The binder covered a largely helical face of the bacterial ribonuclease VapC, where leucine, valine and tyrosine side chains formed a hydrophobic patch bordered by arginines and acidic residues. Every structure and binding effect described here was computed rather than measured.

Target sequence: MRFWDSSAIVPLLVEEESTPRLLELYREDPEVVVSWTTRVECASALARAERDGLGSAAELAAAFRRLDLVTDRWFEVEPTDEQRETARRLLRVHPLRAADALQLAAAVIASERRPTTLALVTLDERLALAAAREGFEVLDVGASVS

Starting design, a 78-residue minibinder: MSREEFERLFEFVKLLFTPPEGRPRPPIRFTDENGRRILSDEEFDRLLDEAWERYDGASSIMEVLDIVEEVVEEAANQ

Structure prediction before any mutation:
């Protein structure tokens, strides 16, 4: 089981440099956990790509359809008072945007407050750094570790 | 793309159409009540060969995924 943020899901939907690596990570462990907001964040990214002309209408329709396939089998962390209070604490110690703090809070809850037991997948450098500082295993999404 | 690369992309789609483990009940998509069926490993092996026959040499990962998804979706809806 691994926690994925929206930056890590989007390359499964539209082709990016990171797509091959994230497909590999998904195949290794398809038990995906996300924040309940991630479905909307992914849809927002696809809608932005459409507005920016970054693909044909058919390619973006297929990307939205694949988003449905991915969301149909993942686990979502519910929006609770606990998640909100956790995010507020994280903002005091990490330079995160509110959305990223809610993501990291969802990961803390998914780990049952034991971050060392949960791997995290993200392309967002701020989230990756904050997650590592919280004790999560942040998986390498861009290059071989030497 | 090579057959080996194609098979890795097929495996990703196979996972999308396979119920997650450890859930007390499958998501609504993986129940026969919705007119979809859970495919066997033998059915996926046949669908891999069918998808490979439809493969036209596209190099785009997303174009290949679209071909594979169409083949697998058709079988799941039979």
């Amino acid at each position: 089981m691994r926690f994925w943020d929206s930056s890590a899901i989007v390359p499964l939907l539209v082709e990016e440099e990171s797509t091959p690596r994230l497909l590999e990570l998904y195949r290794e462990d398809p038990e995906v956990v996300v924040s309940w907001t991630t479905r909307v964040e992914c849809a927002s990214a696809l809608a932005r790509a459409e507005r920016d002309g970054l693909g044909s209408a058919a390619e973006l329709a297929a990307a939205f359809r694949r988003l449905d396939l991915v969301t149909d089998r993942w686990f979502e962390v519910e929006p609770t008072d606990e998640q909100r209070e956790t995010a507020r604490r994280l903002l005091r110690v990490h330079p995160l945007r509110a959305a990223d703090a809610l993501q990291l809070a969802a990961a803390v809850i998914a780990s049952e407050r034991r971050p060392t037991t949960l791997a995290l997948v993200t392309l967002d450098e701020r989230l990756a750094l904050a997650a590592a500082r919280e004790g999560f295993e942040v998986l390498d999404v861009g290059a071989s570790v030497s | 793309m090579s057959r080996e690369e194609f098979e890795r992309l097929f495996e990703f789609v196979k996972l999308l159409f396979t119920p997650p483990e450890g859930r007390p009940r499958p998501p609504i998509r993986f129940t026969d009540e919705n007119g979809r069926r859970i495919l066997s490993d033998e059915e996926f092996d046949r669908l891999l060969d069918e998808a490979w026959e439809r493969y036209d040499g596209a190099s785009s990962i997303m174009e290949v995924l679209d071909i594979v998804e169409e083949v697998v979706e058709e079988a799941a809806n039979q």

The binder's first helix laid F12, L15, L16 and F17 across a patch formed by target L12, L23, Y26, L69 and V70. The following loop ran past target D72, R73 and F75, while the third helix reached target E15 and R66.

The first step combined L15A and V68M and ranked far lower than the start. Binder L15, in the first helix, had packed against target Y26, R27 and P30, with a backbone hydrogen bond to R73, whereas binder V68, in the third helix, had no consistent contact. Alanine removed most of a packing side chain, but the variant could not be placed reliably, and either mutation might have been responsible.

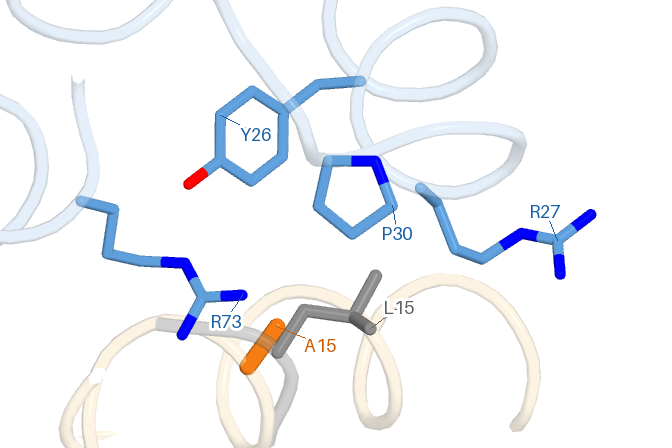
L15A beside target Y26, R27, P30 and R73, with the old side chain gray, the new one orange and target residues blue. Throughout, dashed lines are the polar contacts of just the one model drawn; the text follows the consensus of the predictions, so the two can differ.

Together, P20D and L65R were predicted to weaken binding greatly. The binder's loop residue P20 had rested on target R73, and its third-helix L65 on target R66. No dependable pose emerged. Aspartate may have loosened the loop, or the new arginine may have been repelled by target R66.

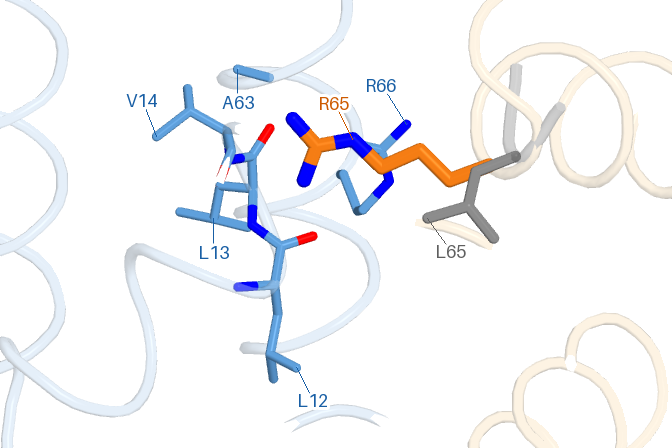
L65R overlaid on the earlier pose, near target L12, L13, V14 and R66.

M62W ranked far lower and left the binder's position uncertain. In the third helix, M62 had fitted against target L13, V14 and E15. Tryptophan is also hydrophobic, but its rigid rings probably could not follow a contour that suited flexible methionine.

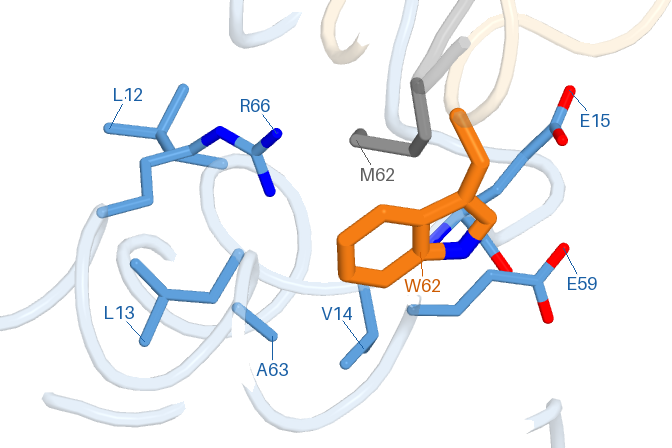
M62W among target L12, L13, V14, E15 and R66.

The next step paired S2T with L15A, and the design ranked far lower. Neither residue at binder position 2 held a contact, while A15 only grazed target Y26 and P30. Binder R8, P20 and E21 also lost their contacts with target R27, R73 and E31, respectively. The missing leucine was the likelier cause, although L15A was never tested alone.

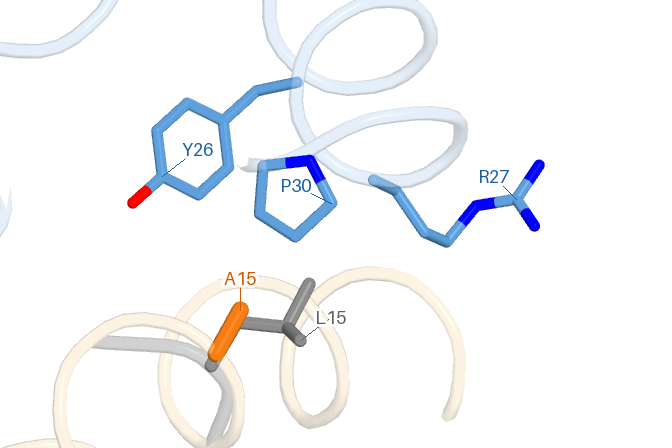
L15A facing target Y26, R27 and P30.

A large weakening of binding was predicted for P20Q with M62S, and no reliable complex formed in the model. Glutamine replaced the rigid proline beside target R73, and serine offered little nonpolar surface to target L13 and V14. Either loss could have mattered.

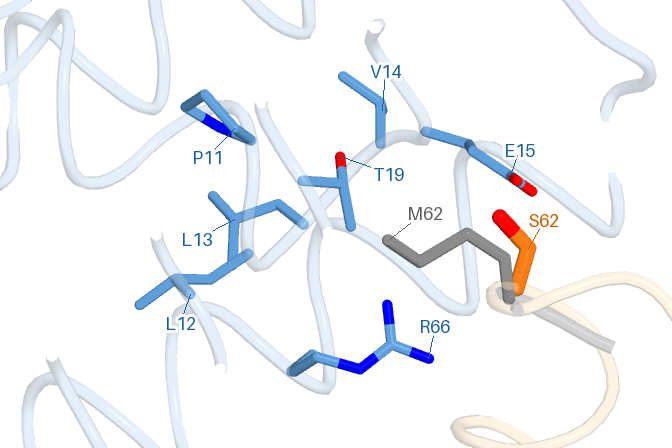
M62S overlaid on the earlier pose, near target L13, V14 and E15.

L16M ranked lower. In the binder's first helix, L16 had packed on target Y26, L69 and V70. Methionine kept L69 and V70 and gained a backbone hydrogen bond to R73, but lost Y26. Binder P20 picked up target F75, while binder E21 lost its bond to target E31. Branched leucine appeared to fill this site better than an unbranched chain.

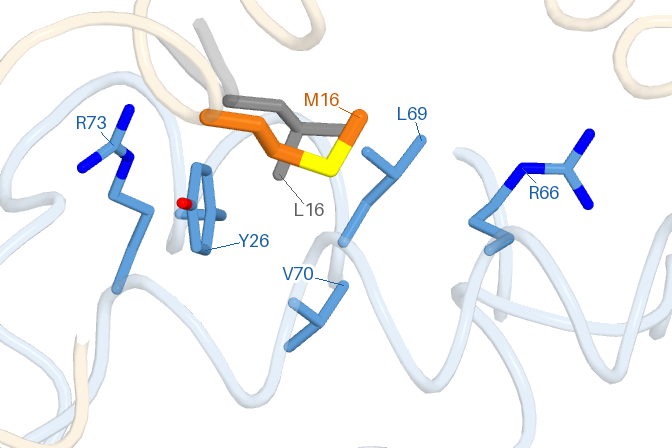
L16M beside target Y26, L69, V70 and R73.

F12Y was predicted to strengthen binding and became the running best. Binder F12 had packed on target L12, L23 and Y26, and tyrosine exchanged L12 for R27. The pose shifted: binder P20 and P24 met target F75, and binder P27 formed a backbone hydrogen bond with target E78. Binder E11 and L16 drew away from target R27 and L69, respectively. A ring with a polar tip may have suited this border between leucines and arginine, although the shift made the gain hard to localize.

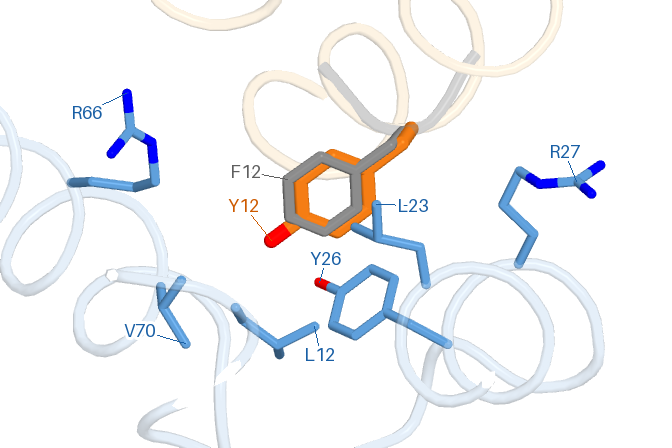
F12Y among target L12, L23, Y26 and R27.

With F17Q and P19E added, the design ranked far below the running best and had no trustworthy pose. Binder F17 had covered target L69, while the loop residue P19 only brushed target R73. Glutamine plausibly made a poor partner for leucine, and losing proline may also have made the loop more mobile.

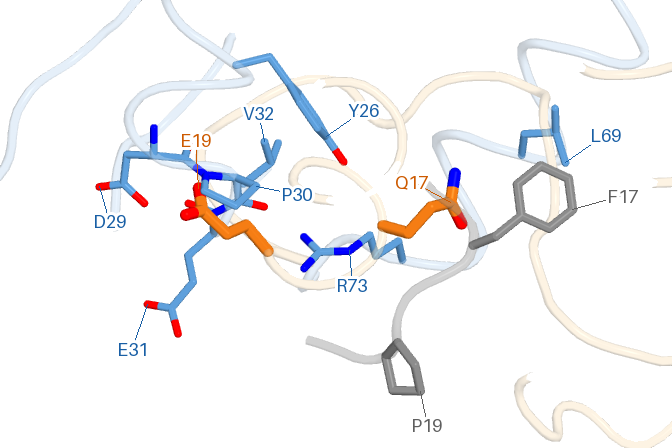
F17Q and P19E overlaid on the earlier pose, near target Y26, E31, L69 and R73.

S60H with I61Y was predicted to weaken binding sharply. At the start of the binder's third helix, S60 and the backbone of I61 had hydrogen-bonded to target E15, and I61 had packed on target E15, T19 and P20. Larger side chains might have crowded this site, but without a reliable pose their effects could not be separated.

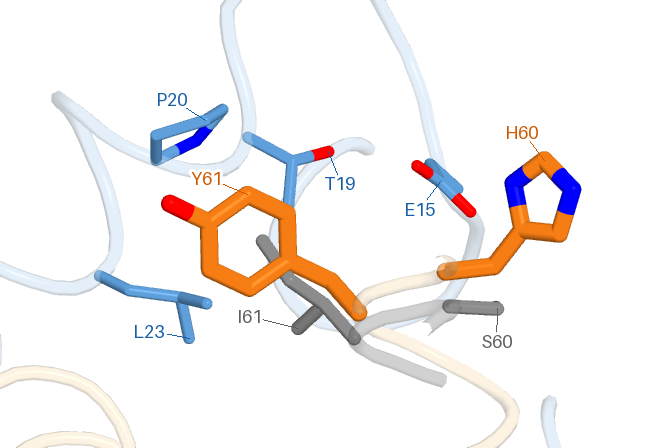
S60H and I61Y beside target E15, T19, P20 and L23.

The pair L16A and I28M ranked far lower, with no settled placement. Binder L16 had been touching target Y26 and V70, and the loop residue I28 had lain against target F75 and A110. Alanine would be expected to leave a gap, consistent with the earlier sensitivity of position 16, though I28M may have contributed.

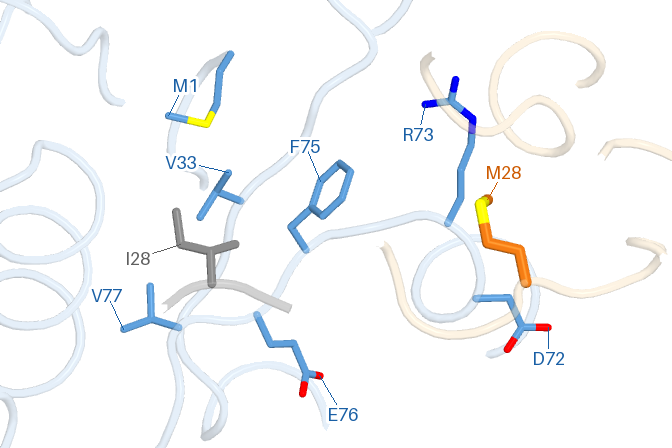
I28M overlaid on the earlier pose, near target D72, R73 and F75.

V68I alone ranked far lower and also gave no dependable pose. Binder V68 had no persistent target contact, so the interface did not explain the result. The extra carbon may have disturbed packing within the binder.

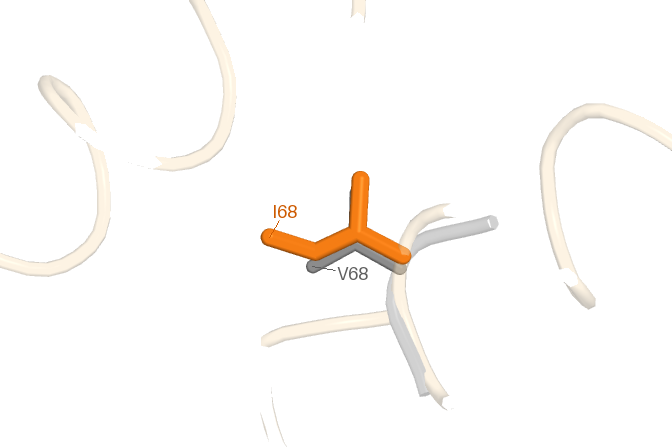
V68I overlaid on the earlier pose, with no target residue close enough to draw.

Binding was predicted to weaken greatly with L9I and R25N. Binder L9, in the first helix, had only skimmed target L23, and the loop residue R25 had grazed target M1 and E112. The variant adopted a different pose, with I9 against target W36 and N25 making no lasting contact. Such light original contacts did not account for the move.

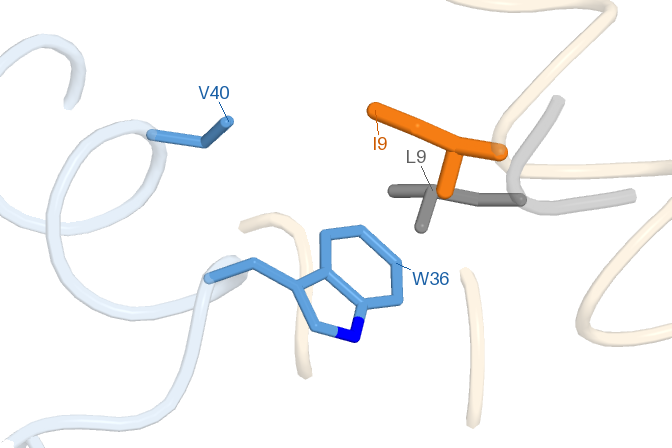
L9I near target W36 and V40, with the old binder overlaid on the new pose.

F30Y with E69I ranked higher, and both mutations joined F12Y in the running best. The binder's loop residue F30 had packed on target D72, R73 and F75, but tyrosine kept no stable contact. In the third helix, binder E69 had touched target L69 and formed a salt bridge with target R66; isoleucine retained only the leucine contact.

As the pose shifted, binder L16 regained target L69, binder R23 met target F75, and binder R25 hydrogen-bonded to the backbone of target D72, while binder P24 and P27 lost contacts. Nonpolar packing around target L69 may have outweighed the lost salt bridge, but neither mutation was tested separately.

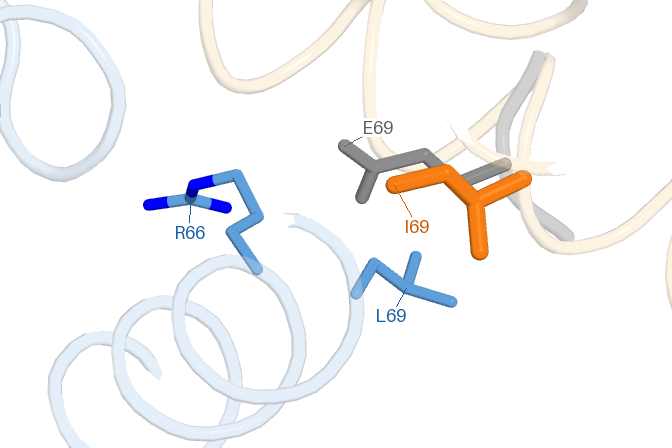
E69I beside target R66 and L69.

M62D was predicted to weaken binding severely, leaving no convincing pose. Binder M62 by then touched target L12, L13, V14, E15 and R66. Aspartate brought a short, charged group to nonpolar residues and a like charge near E15. Together with the tryptophan and serine variants, this suggested a need for a flexible, nonpolar side chain of moderate size.

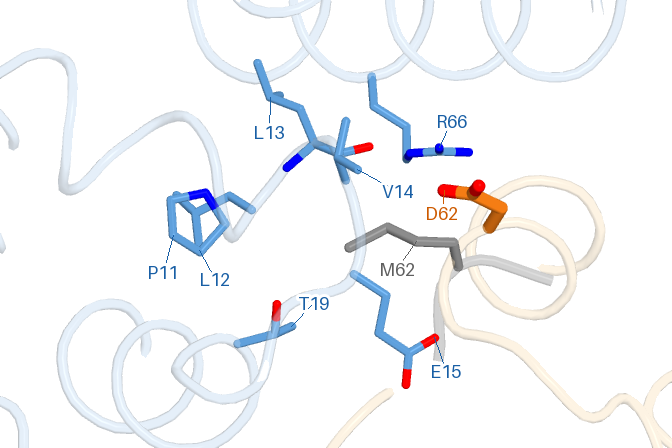
M62D overlaid on the earlier pose, near target L12, L13, V14, E15 and R66.

I61Y ranked about the same and was not kept. Tyrosine preserved the contacts with target E15, T19 and P20 and reached target L23, while binder M62 gained a backbone hydrogen bond to target E15. The site evidently had room for a ring. This pointed toward S60H, or the combination, as the earlier difficulty, although the running best had since changed.

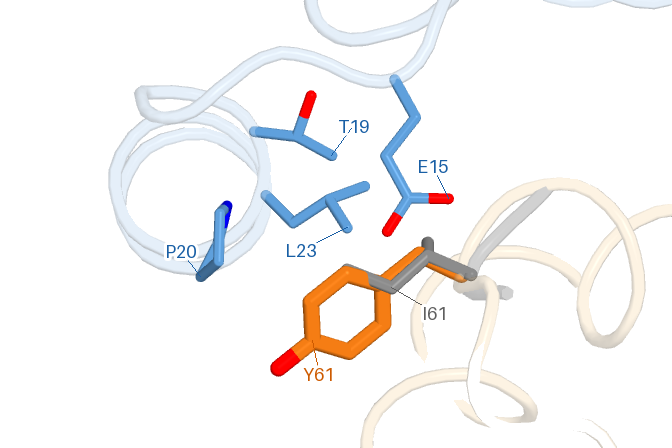
I61Y against target E15, T19, P20 and L23.

R8K with I69W ranked far lower. In the binder's first helix, lysine stayed against the like-charged target R27, as arginine had. Tryptophan touched target R66 as well as L69, but the hydrogen bonds rearranged. Binder L15 and T18 lost backbone bonds to target R73, and binder R25 lost its bond to target D72, while binder L16 and R29 gained bonds to R73 and D72, respectively. The bulky ring may have displaced this network, though an effect of R8K could not be excluded.

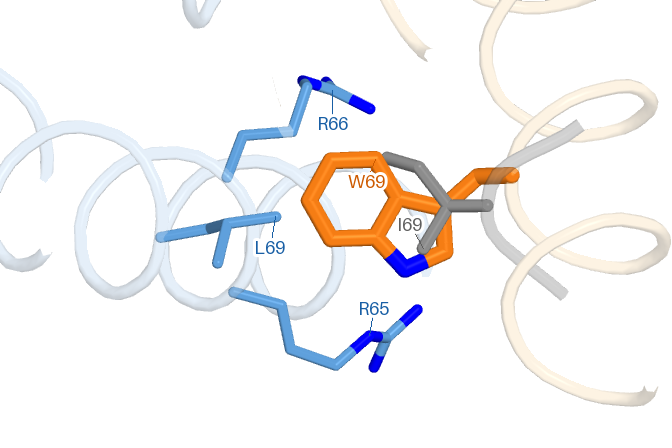
I69W beside target R65, R66 and L69.

The best design overall carried F12Y, F30Y and E69I. It ranked higher than the start, and its interface was predicted with confidence.

Final design: MSREEFERLFEYVKLLFTPPEGRPRPPIRYTDENGRRILSDEEFDRLLDEAWERYDGASSIMEVLDIVIEVVEEAANQ

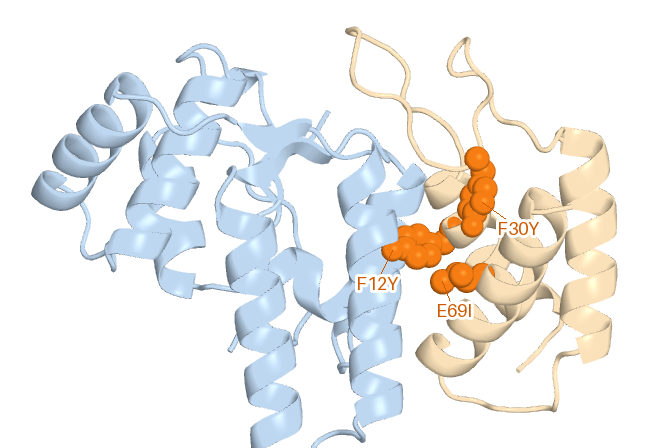
The whole final complex, with the target pale blue, the binder pale orange and the side chains that differ from the start as orange spheres.

For this target, the predictions favored closely fitted hydrophobic side chains surrounded by polar contacts. The first helix did best with tyrosine at 12 against target L23, Y26 and R27, and with leucines at 15 and 16 around target Y26. Binder F17 and I69 covered target L69, the isoleucine having arrived together with F30Y. In the third helix, position 61 accepted isoleucine or tyrosine, and position 62 favored methionine against target L12, L13 and V14. Around these, binder S60 hydrogen-bonded to target E15, binder D66 and R29 formed salt bridges with target R66 and D72, and backbone bonds held target R73.

The predictions argued against bulk or charge at 62 and enlargement of V68. Less certainly, because the mutations came in pairs, they disfavored alanine at 15 or 16, polar replacements for F17 or L65, loss of prolines 19 and 20, and tryptophan at 69.